# Nanobody substitutions at the interface with a Hyphomicrobiales solute-binding protein

The target was the solute-binding protein family 3/N-terminal domain-containing protein from Hyphomicrobiales.

Target sequence: MRAGLIGLAVSVSGLAATSAHADGFWKAVQDRGTLRCAAAISPPYVMKDLKTGEYGGAYLDMCKQFAEVLKVKVEFVDTTWDNVVAGLQAGKWEMSPALNRTPARALAIAYSSIAGYDEMNFAYLMDNDKVKDPNPDLSTIDQPGVRLGVMSGSAQDHKVTERFKQAEIVRLPDANGLNLALLSKRIDVAAADSTTNMLLQVAHKDKVALLEAHPALMKQGISYGLPPSISQRDLDVLNIFIEEKVALGDVERSLEHWGEVYLAGAK

Starting nanobody, numbered sequentially along the chain: QLQLVESGGGLVQAGGSMRLSCAASRNSRLEPGGWHRQAPGKQRELVAKIVGINTYYADSVKGRFTISRDNTKNTVYLQMNSLKVEDTAVYYCAARRYFSVMYYWGQGTQVTVSS

Predicted complex (target, then binder):
Amino acid sequence: MRAGLIGLAVSVSGLAATSAHADGFWKAVQDRGTLRCAAAISPPYVMKDLKTGEYGGAYLDMCKQFAEVLKVKVEFVDTTWDNVVAGLQAGKWEMSPALNRTPARALAIAYSSIAGYDEMNFAYLMDNDKVKDPNPDLSTIDQPGVRLGVMSGSAQDHKVTERFKQAEIVRLPDANGLNLALLSKRIDVAAADSTTNMLLQVAHKDKVALLEAHPALMKQGISYGLPPSISQRDLDVLNIFIEEKVALGDVERSLEHWGEVYLAGAK
Amino acid sequence: QLQLVESGGGLVQAGGSMRLSCAASRNSRLEPGGWHRQAPGKQRELVAKIVGINTYYADSVKGRFTISRDNTKNTVYLQMNSLKVEDTAVYYCAARRYFSVMYYWGQGTQVTVSS
């Protein structure tokens, strides 16, 4: 038997079967019947009612709506900010909502189109003498004895770790843990995205103040993270969906709605 | 719908004073909180911002300009004292929606400081 006949049969089988279905990142989701989205808490983007266990937030709603486009059910997977990248890489879920776009993360994961933008600011208690009258250059909060809280593994954790030399960095698992630590004075300053910190300040406007750095430390787009193996063609399916939601103003309206839900529940 | 109303611009002599104001309607969910300016041939720059109790000023205006906010009127003010010819610019009110990082801009008001 000639080796050329065997080689031709193997080549034809390998090309036709795998390439057509390997394109199908969303096809695999459709075959499973479930789209899995990570739920790392950061109001109003990603929320979970602690009493009922119900999920909410603007970016979990978009996961659900995209699942409807795919004609599948959505599943939300509880996680923490330090796991949102690793879970994508390990195939534990398909989408991590509300990820800051950083070059370091972009080496490890794929990103959807920008769904919104994020800034970082600093929340503190007005009656905390350690941080009274803070400066926009952050000199008054980067001091020995100041405890600066972040959500562990967040973009804010990375930025604060680079910038702050003297303050003690305290790492909390999510926004709920961070906010409680601030309100109980287990930390002195909470560094988080400006929208999550603004909701905290509004919920406690006689107690919590916000400090913005000038110049700003961080201004970044936020997107969904996806496994690095996703093809550009499959990623474009999600991008087209997100881009229309943004263009219609649906994302902004959803953030307003869920911000109001957060504030109503914070009493 | 028009959500921001700026007022107070115009012509003033160097060394003079001027007050700008910017109001948002109560139903707009906009919170005015900043002033930016753009001189001819230059980029738009932050002049002053107020976030709750904290204020921020560009170095070029510190000690001369004061930002303040009247929450009952949903209005932000910029008091400009000791004006210099270099302060000549279009001044823009900046506001944010309550739950958004997106800035909304006023139409701008011309401030001209003559020597």

All structures and effects on binding described here were predicted by computation, and none was measured.

## CDR1 and CDR2 contacts

The first design carried R29Y in CDR1, and its predicted affinity was much lower than that of the starting nanobody. Binder R29 had formed a salt bridge with E260 on a target helix, whereas the tyrosine variant could not be placed reliably on the target. A neutral ring cannot replace that charge pairing, which probably explains the loss.

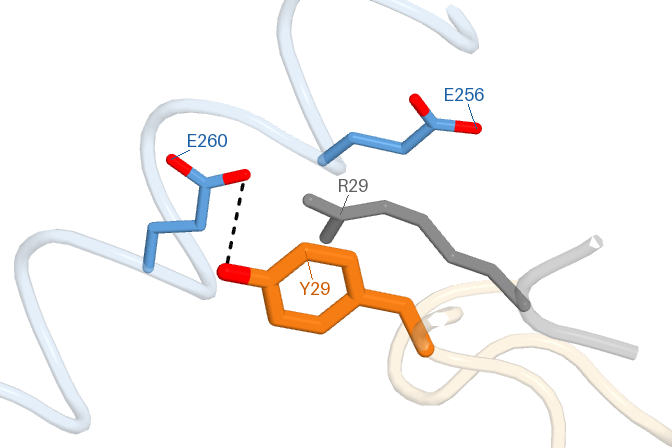
R29Y near target E256 and E260, with the old side chain in gray, the new one in orange and target residues in blue. Each close-up shows one of several predicted models, with close polar atoms joined by dashes; the text goes by what most predictions agree on, which may be fewer bonds.

Combining Y56R in CDR2 with Y103K in CDR3 also lowered predicted affinity sharply. Neither tyrosine had a persistent target contact in the starting model, and the variant had no well-defined binding mode, so the contacts did not explain the result. The effects of the two substitutions could not be separated.

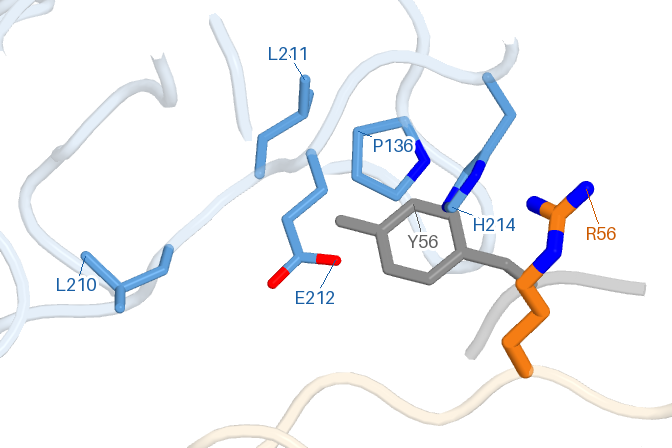
Y56R with target P136, L210, L211, E212 and H214.

With N54F in CDR2, predicted affinity fell far below that of the start. Binder N54 had hydrogen-bonded to target Y124 and to the backbone of target L210, both in strands, while the variant gave no dependable complex. Phenylalanine lacks the donor and acceptor groups of the amide and is considerably larger, so lost hydrogen bonds and crowding were both plausible causes.

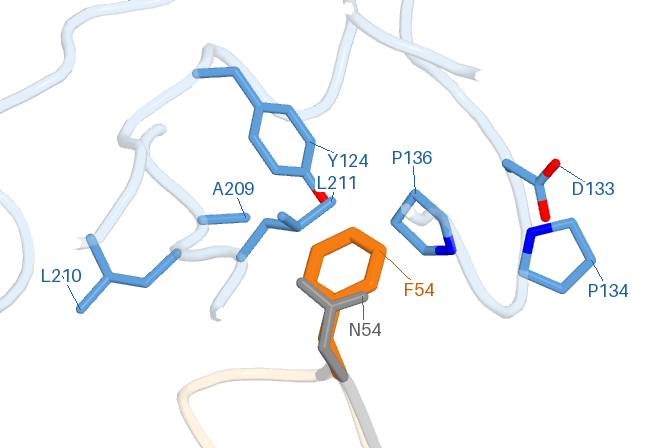
N54F among target Y124, D133, P134, P136, A209, L210 and L211.

## CDR3 near target E119 and E252

The CDR3 substitution R96K left predicted affinity essentially unchanged. Lysine kept the salt bridge that arginine had made with E119 on a target strand, suggesting that either long, positively charged side chain could serve here. The starting nanobody remained the best design so far, and R96 was retained.

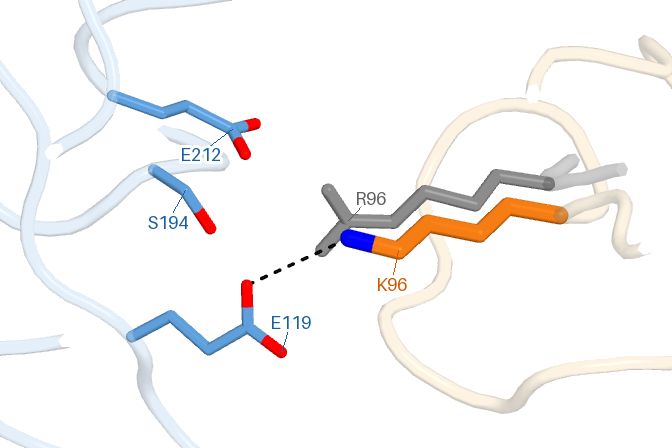
R96K beside target E119, S194 and E212.

Predicted affinity was lower when CDR3 carried S100E. The serine had only grazed target E252, and with glutamate the position of the binder became uncertain. Bringing a carboxylate close to this acidic helix residue may have introduced repulsion.

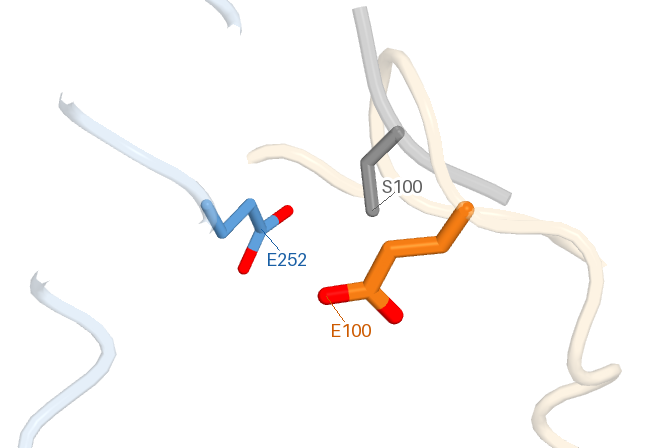
S100E next to target E252.

## Binder positions 54 and 29

N54Y, again made in the starting nanobody, gave a much lower predicted affinity. The asparagine that had hydrogen-bonded to target Y124 and the L210 backbone was gone, and no reliable arrangement of the complex emerged. Tyrosine can form hydrogen bonds, but its hydroxyl lies at the far end of a bulky ring and presumably could not stand in for the short amide.

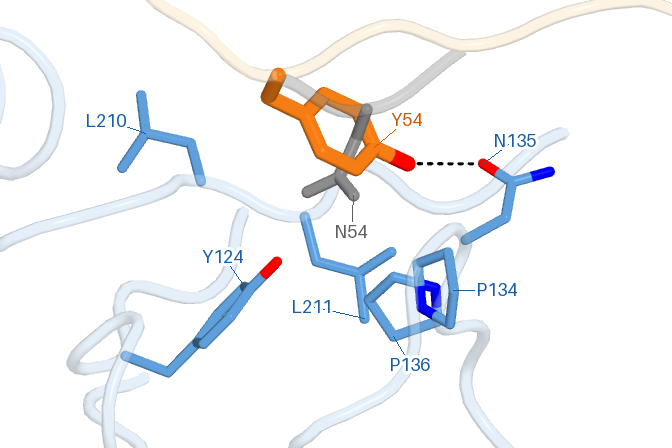
N54Y with target Y124, P134, N135, P136, L210 and L211.

The next design paired R29Y with N54S, and predicted affinity was again far lower. It replaced the side chains responsible for the salt bridge to target E260 and the hydrogen bonds to target Y124 and L210, and its binding mode was unresolved. Because R29Y alone had already caused a large drop, this design did not show whether a small polar serine could be tolerated at position 54.

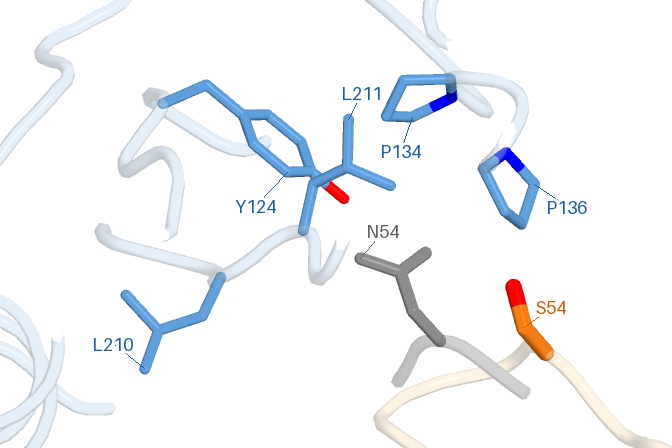
N54S with target Y124, P134, P136, L210 and L211.

## CDR3 and the acidic helix

Introducing R97H into CDR3 lowered predicted affinity relative to the start. Binder R97 had rested against target E252 and formed salt bridges with it and with target E256, whereas the histidine variant could not be positioned with confidence. Histidine is shorter and mostly uncharged at neutral pH, which probably made it a poorer partner for these glutamates.

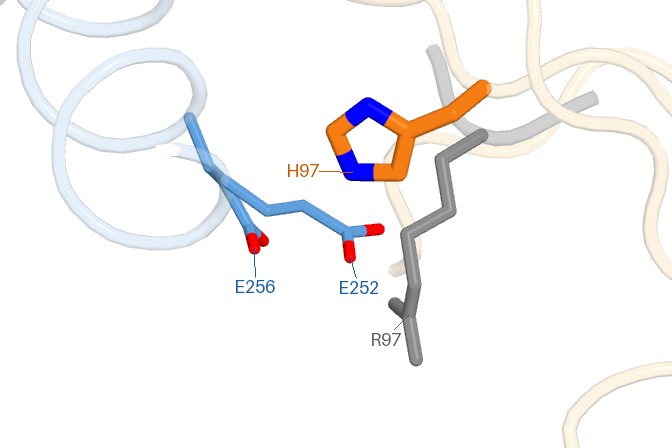
R97H facing target E252 and E256.

Introducing R97K and Y103E together into CDR3 raised predicted affinity. Binder K97 kept the salt bridge to target E252 but not the one to E256, and position 103 had no lasting target contact as either tyrosine or glutamate. The contacts at these positions therefore did not account for the gain, and neither substitution could be credited alone. Both were carried forward in what became the best design so far.

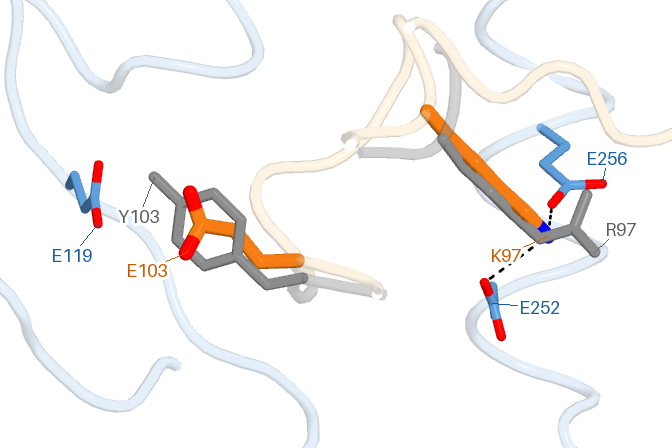
R97K and Y103E with target E119, E252 and E256.

## CDR2 against the target strands and loops

When N54F was made in the R97K/Y103E background, predicted affinity was much lower than for the best design so far. As before, the amide that bonded to target Y124 and the L210 backbone was removed, and the modelled complex was unreliable. The same result in both backgrounds suggested that the altered CDR3 had not relieved the dependence on this polar contact.

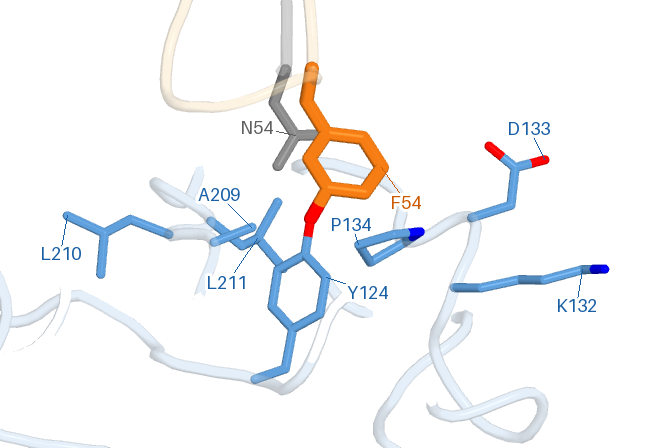
N54F among target Y124, K132, D133, P134, A209, L210 and L211.

Y56V produced a large decrease in predicted affinity. In the best design so far, unlike the starting model, binder Y56 lay against the target loop residues P136 and H214. With valine, no convincing placement was found. Aromatic rings pack well against proline and histidine, and a short, branched side chain may have been unable to cover the same surface.

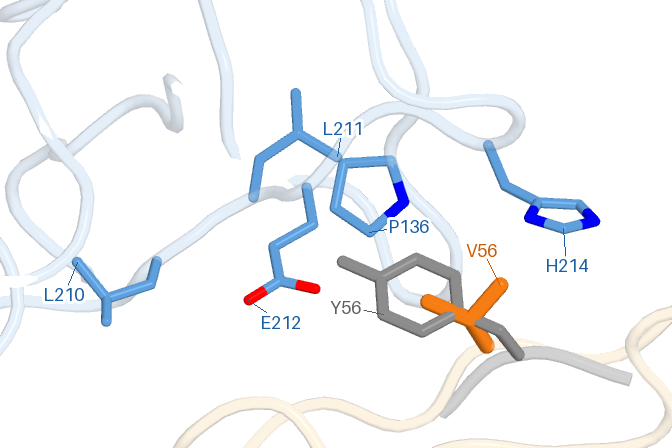
Y56V near target P136, L210, L211, E212 and H214.

Predicted affinity was likewise far lower with Y56N. The ring that had contacted target P136 and H214 gave way to a small amide, and the orientation of the binder was left uncertain. Hydrogen-bonding capacity alone appeared insufficient to replace tyrosine.

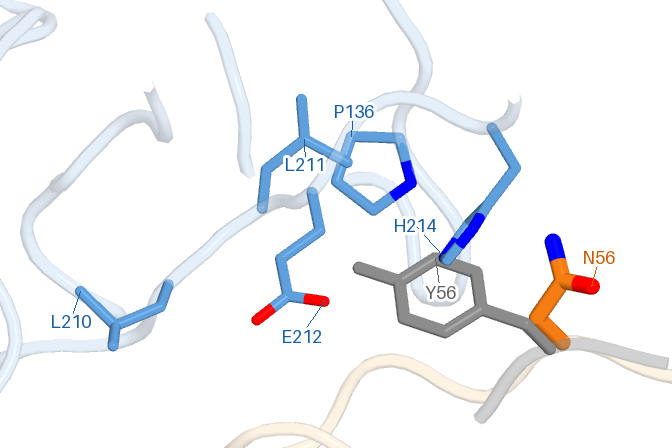
Y56N near target P136, L210, L211, E212 and H214.

The Y56L design also had a much lower predicted affinity than the best design so far. Leucine still touched target P136 and H214, so a simple loss of contact did not explain the drop. Taken with the valine and asparagine variants, this suggested that the site favored the reach, flat ring or hydroxyl of tyrosine over general hydrophobicity. Y56 was retained.

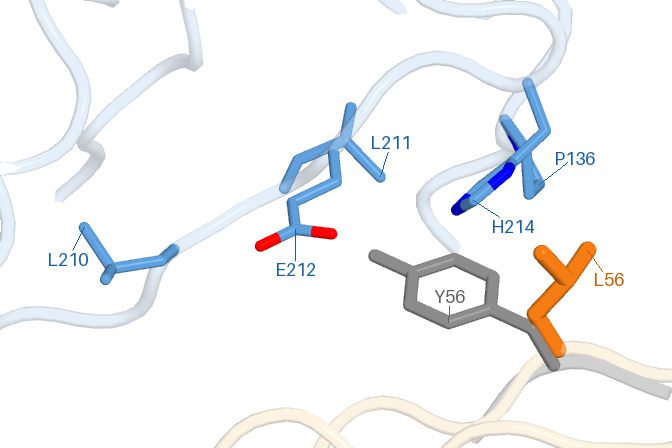
Y56L near target P136, L210, L211, E212 and H214.

## CDR3 near target Y117, M198 and E252

Making K97R and M102F together in CDR3 resulted in lower predicted affinity. Arginine formed a salt bridge with target E252, as lysine had, and binder F102 settled against Y117 on a target strand, where methionine had made no consistent contact. These contacts offered no clear reason for the decline, which could not be assigned to either substitution. An added contact evidently did not guarantee a better prediction, and K97 and M102 were kept.

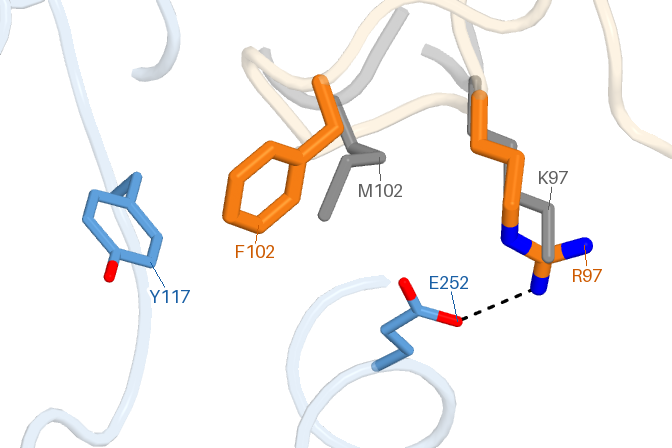
K97R and M102F with target Y117 and E252, the previous binder superimposed on the new pose.

Making Y98M in CDR3 resulted in higher predicted affinity than that of the R97K/Y103E design. The tyrosine had packed against target M198 and V202, whereas methionine contacted only M198, a helix residue. The contacts alone did not explain the gain, although a flexible, nonpolar side chain may have fitted this surface more easily than a rigid ring. Y98M was carried forward.

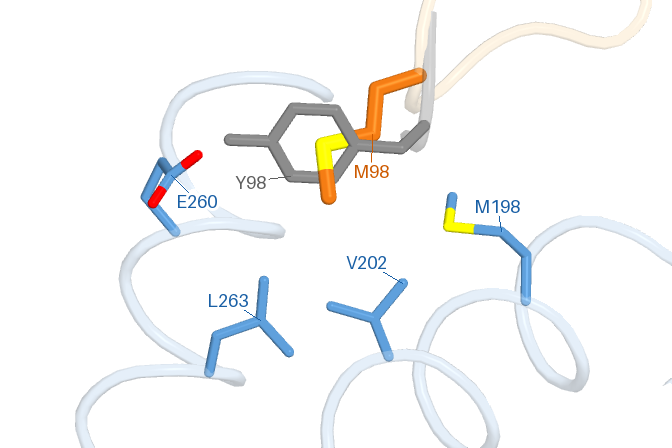
Y98M with target M198, V202, E260 and L263.

## The complete interface

The best design overall carried R97K, Y98M and Y103E. Its predicted affinity was much higher than that of the starting nanobody, and its interface was modelled with confidence.

Final sequence: QLQLVESGGGLVQAGGSMRLSCAASRNSRLEPGGWHRQAPGKQRELVAKIVGINTYYADSVKGRFTISRDNTKNTVYLQMNSLKVEDTAVYYCAARKMFSVMEYWGQGTQVTVSS

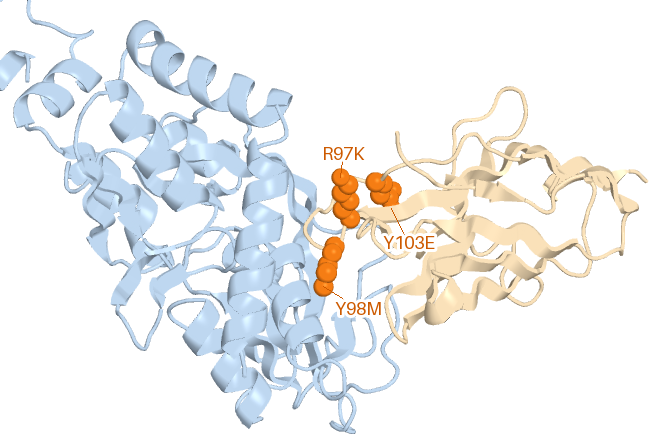
The whole final complex, with the target in pale blue, the binder in pale orange and side chains that differ from the start as orange spheres.

The predictions favored positively charged binder side chains opposite the target's glutamates. In the final model, binder R29 paired with target E260, K49 with target E212, R96 with target E119 and E212, and K97 with target E252. Lysine and arginine performed similarly at position 96, while the advantage of lysine at position 97 was seen only alongside Y103E.

In CDR2, the predictions favored a compact amide, asparagine, at position 54 for hydrogen bonding to target Y124 and the L210 backbone, and tyrosine at position 56 against target P136 and H214. In CDR3, they preferred methionine to tyrosine at position 98, beside target M198. Binder F99 lay across the helical surface formed by target M198, L199, L255, E256 and G259. Binder V51 added packing against target E212, I53 against target A209, and V101 against target Y117, D118 and E119. These packing residues, like F99 and K49, were never varied, so their roles rested on the modelled contacts alone.

The changes to avoid, according to the predictions, were aromatic rings at binder position 54, smaller replacements for tyrosine at position 56, loss of the positive charge at position 29 or 97, and a glutamate at position 100 beside the target's acidic helix.